Q: What are the target and the starting design?

A: The target is a DUF302 domain-containing protein from Betaproteobacteria, possibly just one domain of it: MIFSVESDKSFYEASVDLGEVLLRLGFVVLQVDDQGESLRNRGLACDEELKVFAVASPRLTEGLLAIEMRLGLALPWRLSVFTEEGVTRLGFLRPSIVLPALSPRAATLPLAEEFEARLRQAVEEAR

The starting design is a 91-residue minibinder: DKEELKKLRKKFRDESKEMYSFVKEHGPDNPKVLEKYRDYKKKMREEWEEFEKKGGPNDKEAYIKLYKKVIDTAEEDFKEIKRLAEEKKKQ

Co-folded model of the target and the binder:
Amino acid sequence: MIFSVESDKSFYEASVDLGEVLLRLGFVVLQVDDQGESLRNRGLACDEELKVFAVASPRLTEGLLAIEMRLGLALPWRLSVFTEEGVTRLGFLRPSIVLPALSPRAATLPLAEEFEARLRQAVEEAR
Amino acid sequence: DKEELKKLRKKFRDESKEMYSFVKEHGPDNPKVLEKYRDYKKKMREEWEEFEKKGGPNDKEAYIKLYKKVIDTAEEDFKEIKRLAEEKKKQ
Repeated sequence: MIFSVESDKSFYEASVDLGEVLLRLGFVVLQVDDQGESLRNRGLACDEELKVFAVASPRLTEGLLAIEMRLGLALPWRLSVFTEEGVTRLGFLRPSIVLPALSPRAATLPLAEEFEARLRQAVEEAR
Repeated sequence: DKEELKKLRKKFRDESKEMYSFVKEHGPDNPKVLEKYRDYKKKMREEWEEFEKKGGPNDKEAYIKLYKKVIDTAEEDFKEIKRLAEEKKKQ
């Protein structure tokens, strides 16, 4: 269901690098949410880090919605930089698993795989 | 320089993991430890955001300087976190 990698980078370096890689690879970065900080600012417990990047690939979005509009329920796609016991990880839910579950039409899988390959490239370059 | 950056990343990672483990063990029921850890994380976040705004990610030498600075900060703040935990034990 997920793709994730461990990084020797700090959470902070990985977050900065992922943001730059996403832009260089042509993603539109719609929002960046520091959810760990948000929880801590509200006085809630979060001993780890979590930053979420909401992204779009407009050409792929156009293709997916032309298949079925309900695929939009899974958009925008999100990548996360987070820590587990202080170890930095980057990851995302795999479009090639999620999107075919929403639409079994044959055209869905190739577009989902193309999207996943670009997301994987971003994560691997930032790791 | 590539080898130096790799060593600094590991040092910061190791220090961060040790601090995380310490705060997880000694932070419950110690608001001063939790507050100091939160302040540390905010300081780290601000430092890295400022570095990003100045175009630093495209410069390995700038990364090395930043890591040396944040490692020093981590060591100093971890010492204070330990002191705050010991302060509670005296009660």

Structures and binding effects here are model predictions, so experiments could show something different.

Q: How does the binder sit?

A: On its first helix, R9 and R13 form salt bridges with target E13 and D8, F12 rests on target S10 and Y12, and Y20 hydrogen-bonds to target E48. On its second, K41 and R45 pair with target E49 and E37, and W48 lies against target Y12 and E13. From its third, Y67 hydrogen-bonds to target S10 and E13.

Q: Which way does predicted binding move with R to E at binder position 45?

A: It stays about level. The arginine bridges to target E37 but sits near the positive R40. Glutamate bridges to R40 but sits near the target's acidic D34, E37 and E49. This mixed patch seems to offer either charge both attraction and repulsion.

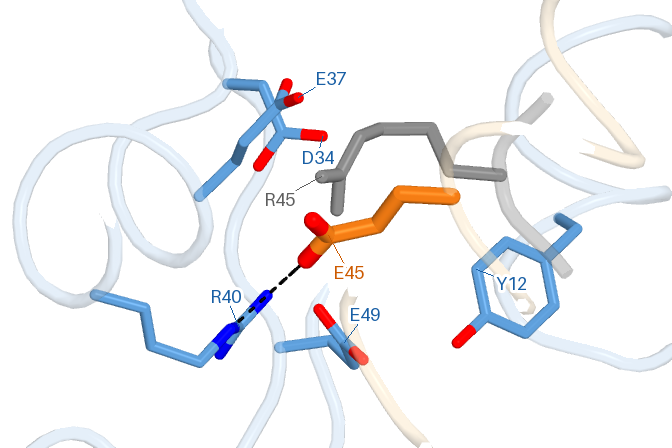
R to E at position 45 beside target D34, E37, R40 and E49, with the old side chain gray, the new one orange and the target's residues blue. Throughout, dashed lines are the polar contacts of just the one model drawn; the text follows the consensus of the predictions, so the two can differ.

Q: What is the expected effect of Y to R at position 20?

A: Essentially none. The tyrosine lies against target D47, E48 and E85. Arginine replaces its hydrogen bond to E48 with a salt bridge and rests on E85 and G86, apparently an even trade.

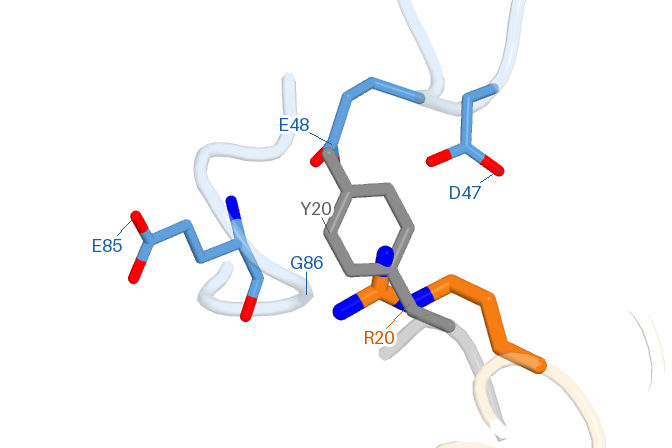
Y to R at position 20, with target D47, E48, E85 and G86.

Q: If R to D at position 38 were the only change, would predicted binding hold steady?

A: Yes. Both side chains, on the second helix, lean on target R40, and the reversed charge yields no salt bridge. Binder K41 loses its pairing with target E49 but gains a hydrogen bond to the backbone of C46.

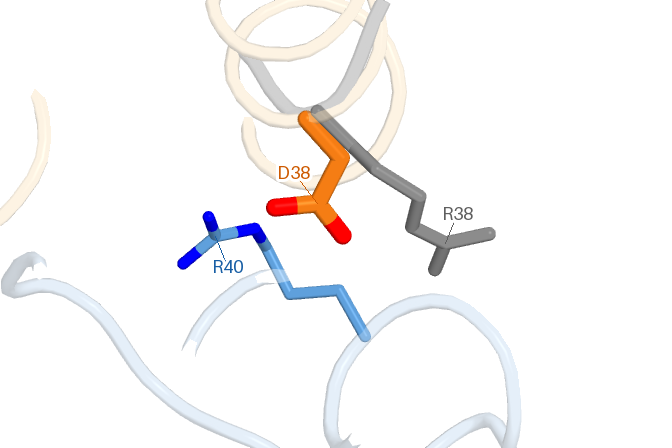
R to D at position 38, with target R40.

Q: Where does R to Q at position 13 take binding?

A: Nowhere much, in the prediction. The salt bridge to target D8 gives way to a hydrogen bond with the backbone of target S10, which may compensate.

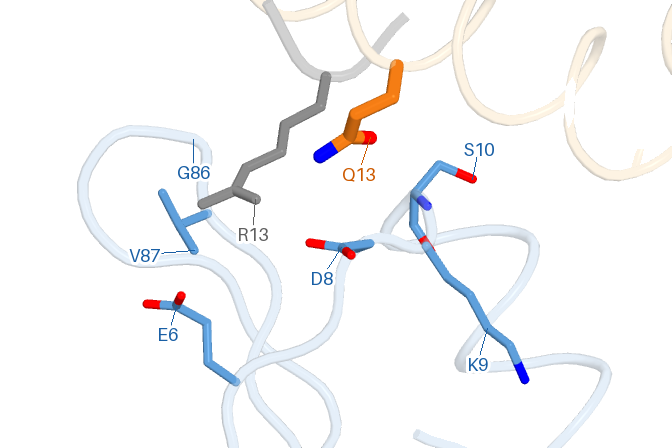
R to Q at position 13, with target residues including D8 and S10.

Q: What should K to R at position 17 do?

A: No real effect is expected. The lysine, on the first helix, rests on target G86, while arginine only grazes G86 and V87. Neither finds a charged partner.

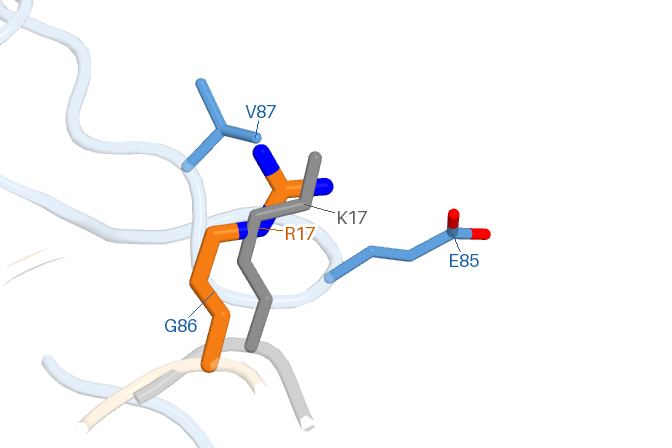
K to R at position 17, with target E85, G86 and V87.

Q: With only R to Q at position 38, would binding remain the same?

A: Yes, as modelled. Glutamine leans on target R40 just as arginine does, suggesting that this contact needs no charge.

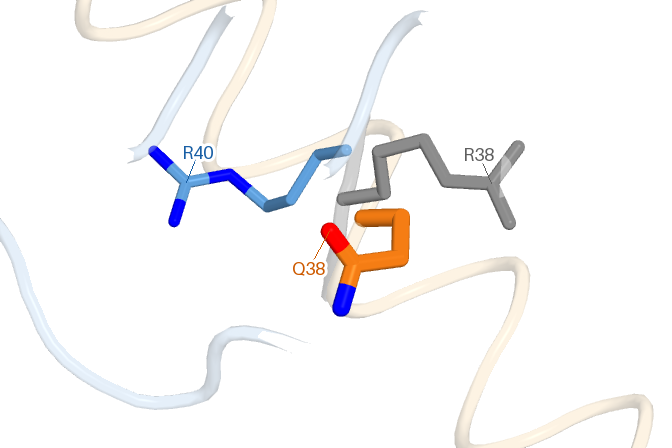
R to Q at position 38, with target R40.

Q: In which direction does R to L at position 9 move predicted binding?

A: Downward. The arginine lies against target K9 and, despite their like charges, reaches E13 for a salt bridge. Leucine cannot form that bridge, a plausible cause of the drop, but the variant's placement is too uncertain to say what it touches.

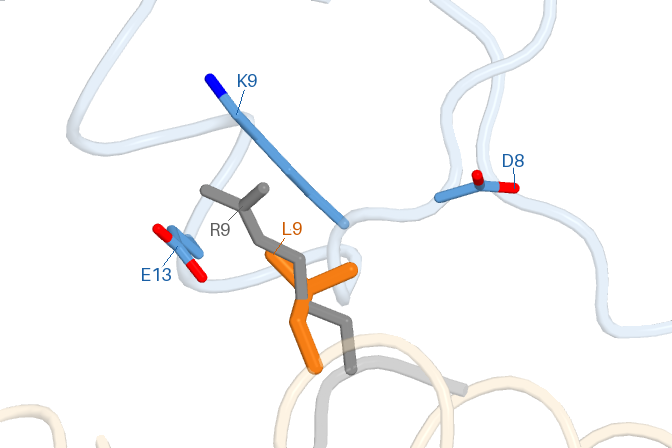
R to L at position 9, with target D8, K9 and E13.

Q: What effect is expected from R to T at position 38?

A: Little or none. The shorter threonine loses the contact with target R40 and finds no lasting replacement, while binder K24 gains a salt bridge to target D47. In this pose, position 38 seems to contribute little.

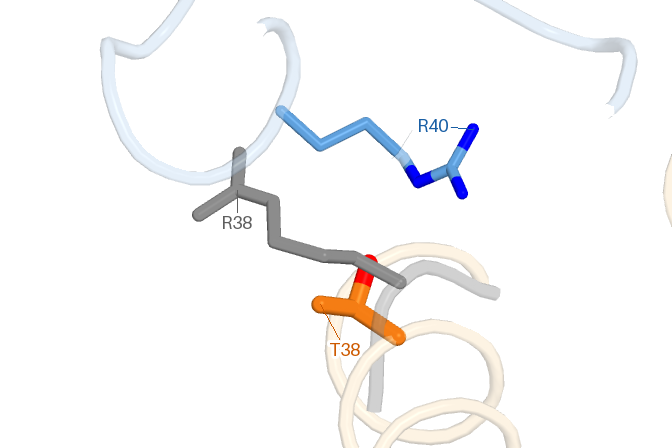
R to T at position 38, with target R40.

Q: Would binding be unchanged with E to D at binder position 49 alone?

A: Yes, the prediction is about the same. Both acids, on the second helix, only brush target K51, so shortening the side chain probably gives up little.

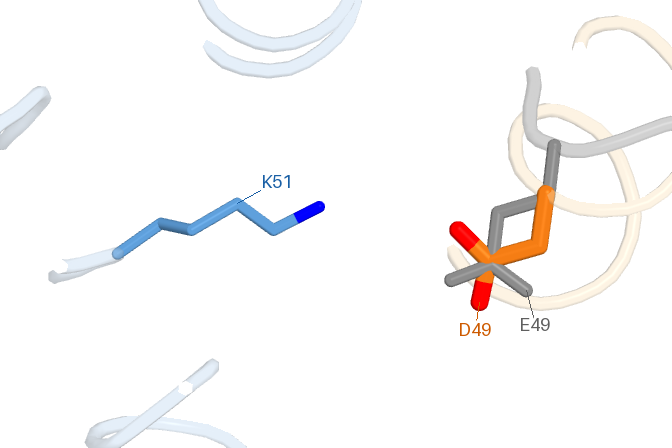
E to D at binder position 49, with target K51.

Q: Which way does binding go with S to N at position 16?

A: Upward, by prediction, and this variant becomes the baseline. The serine, on the first helix, has no consistent contact, and asparagine only just reaches target G86. Elsewhere, binder R13 settles against target D8 and binder R45 against target Y12 and R40, while binder F12, K17 and Y20 lose some packing. The benefit may come from this resettling.

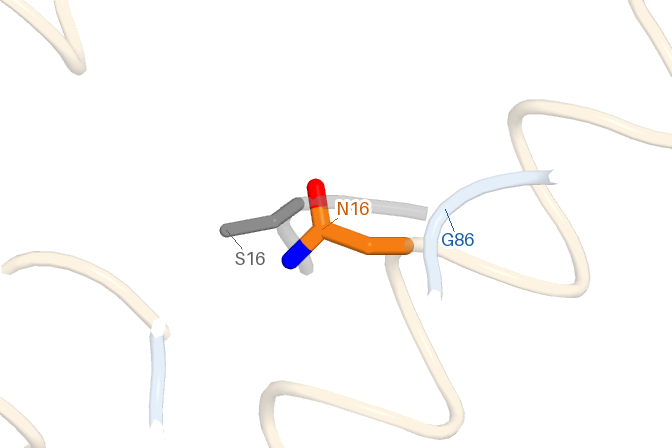
S to N at position 16, with target G86.

Q: What is the expected effect of N to R at position 58?

A: A large gain in predicted binding, so it joins N16 in the baseline. The asparagine, in a binder loop, grazes target E20, yet arginine holds no steady contact. Binder Y20 gains packing on target E48 and G86, and binder R38 on target D47. Long-range attraction to the acidic target might help, but the contacts at 58 do not explain the gain.

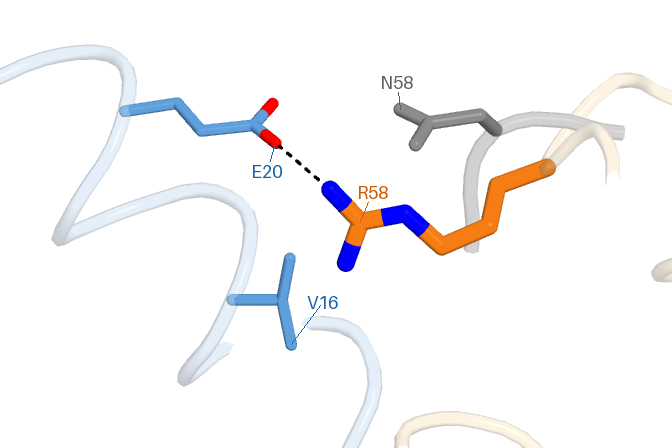
N to R at position 58, with target V16 and E20.

Q: If R to P at position 38 were the only difference from this baseline, would binding stay the same?

A: No, it is predicted to fall sharply. R38 now forms a salt bridge with target D47. Proline makes no stable contact, and binder Y20 comes away from target E48 and G86. Losing the bridge probably matters, and proline may also distort the helix.

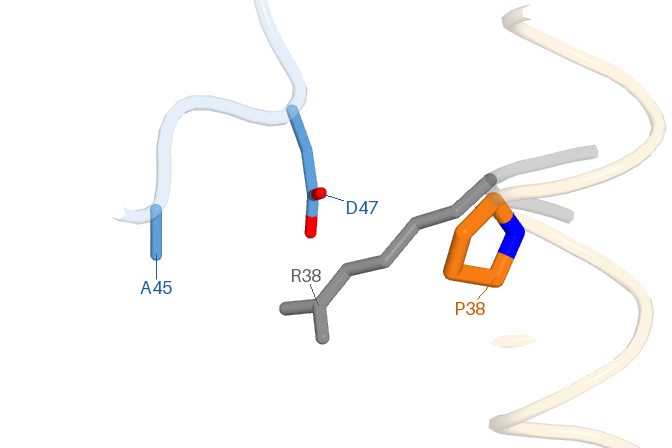
R to P at position 38, with target A45 and D47.

Q: How does predicted binding move with E to D at position 52?

A: It stays flat. The glutamate, on the second helix, rests on target V16, which the shorter aspartate hardly reaches. That packing appears dispensable.

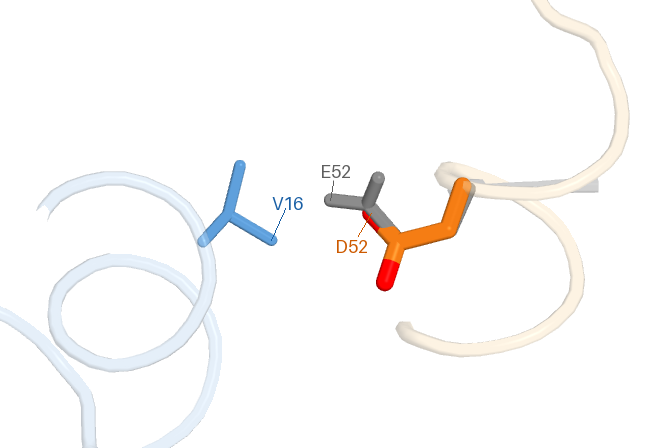
E to D at position 52, with target V16.

Q: What is Y to Q at position 63 expected to do?

A: Very little. The ring, on the third helix, lies against target E13, whereas glutamine only skims it. Binder P57 gains contact with target V16, perhaps offsetting the loss.

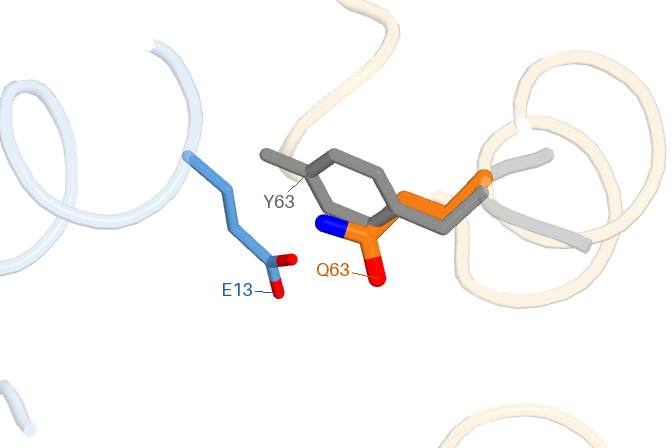
Y to Q at position 63, with target E13.

Q: Would binding hold with K to M at position 41 alone?

A: No, a steep drop is predicted. The lysine sits just within reach of target D47 and E49, while methionine lies against target R40. The binder shifts: its R13 loses the salt bridge to target E6 and the packing on V87, and its R38 stops packing on target D47. Despite new contacts from binder M44 and R45, the result suggests that a positive charge near those acids helps hold the pose.

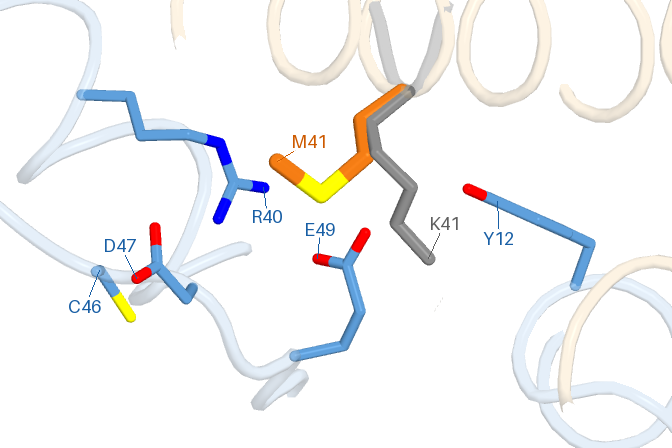
K to M at position 41, with target R40, D47 and E49 and the old binder laid onto the new pose.

Q: Which direction does binding take with R to H at position 38?

A: Far downward, as computed. Histidine, shorter and mostly neutral, exchanges the salt bridge to target D47 for a hydrogen bond and leans on target R40. Binder R13 again loses target E6 and V87, and binder R9 leaves target D8. The tolerated substitutions at 38 belong to the starting design, where arginine has no bridge to lose, so its value appears to depend on the pose.

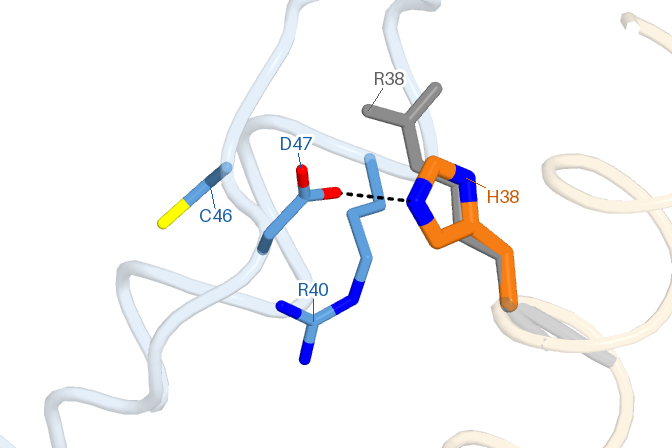
R to H at position 38, with target R40, C46 and D47 and the old binder laid onto the new pose.

Q: What effect should K to R at position 10 have?

A: None of note is expected. The lysine, on the first helix, scarcely meets target D8, while arginine packs against it and forms a salt bridge. Binder R13 already pairs with D8, which may leave little to gain.

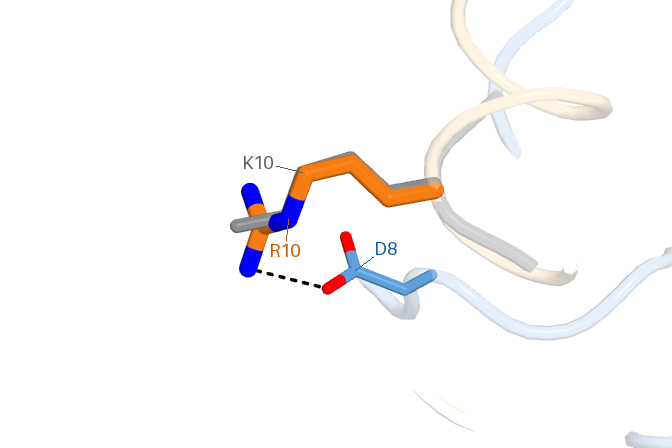
K to R at position 10, with target D8.

Q: Which design is best overall?

A: The one carrying S to N at position 16 and N to R at position 58: DKEELKKLRKKFRDENKEMYSFVKEHGPDNPKVLEKYRDYKKKMREEWEEFEKKGGPRDKEAYIKLYKKVIDTAEEDFKEIKRLAEEKKKQ

It is predicted to bind far better than the start, with a confidently modelled interface.

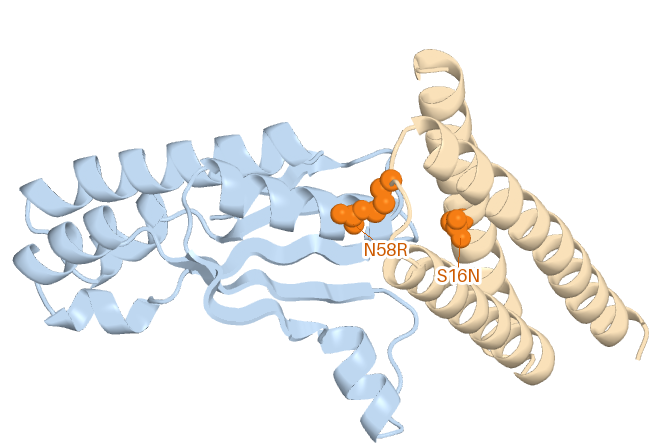
The final complex, with the target pale blue, the binder pale orange and the side chains at positions 16 and 58 as orange spheres.

Q: What does this target want from a binder?

A: The predictions favor long, positive side chains facing its acids: binder R9 at target E13, R13 at E6 and D8, R38 at D47, and K41 near D47 and E49. Glutamine serves at 13 in the starting pose, but is untested in the final one. The predictions also favor N16 and R58, although neither makes a firm contact.

Binder F12, W48 and Y67 provide aromatic packing around target S10, Y12 and E13, with hydrogen bonds from Y67, though no variant tests them. Positions 10, 17, 20, 45, 49, 52 and 63 each tolerate the substitution tried, and a new salt bridge alone does not guarantee a predicted gain. The changes to avoid are leucine at 9, methionine at 41, and proline or histidine at 38 once arginine there pairs with target D47.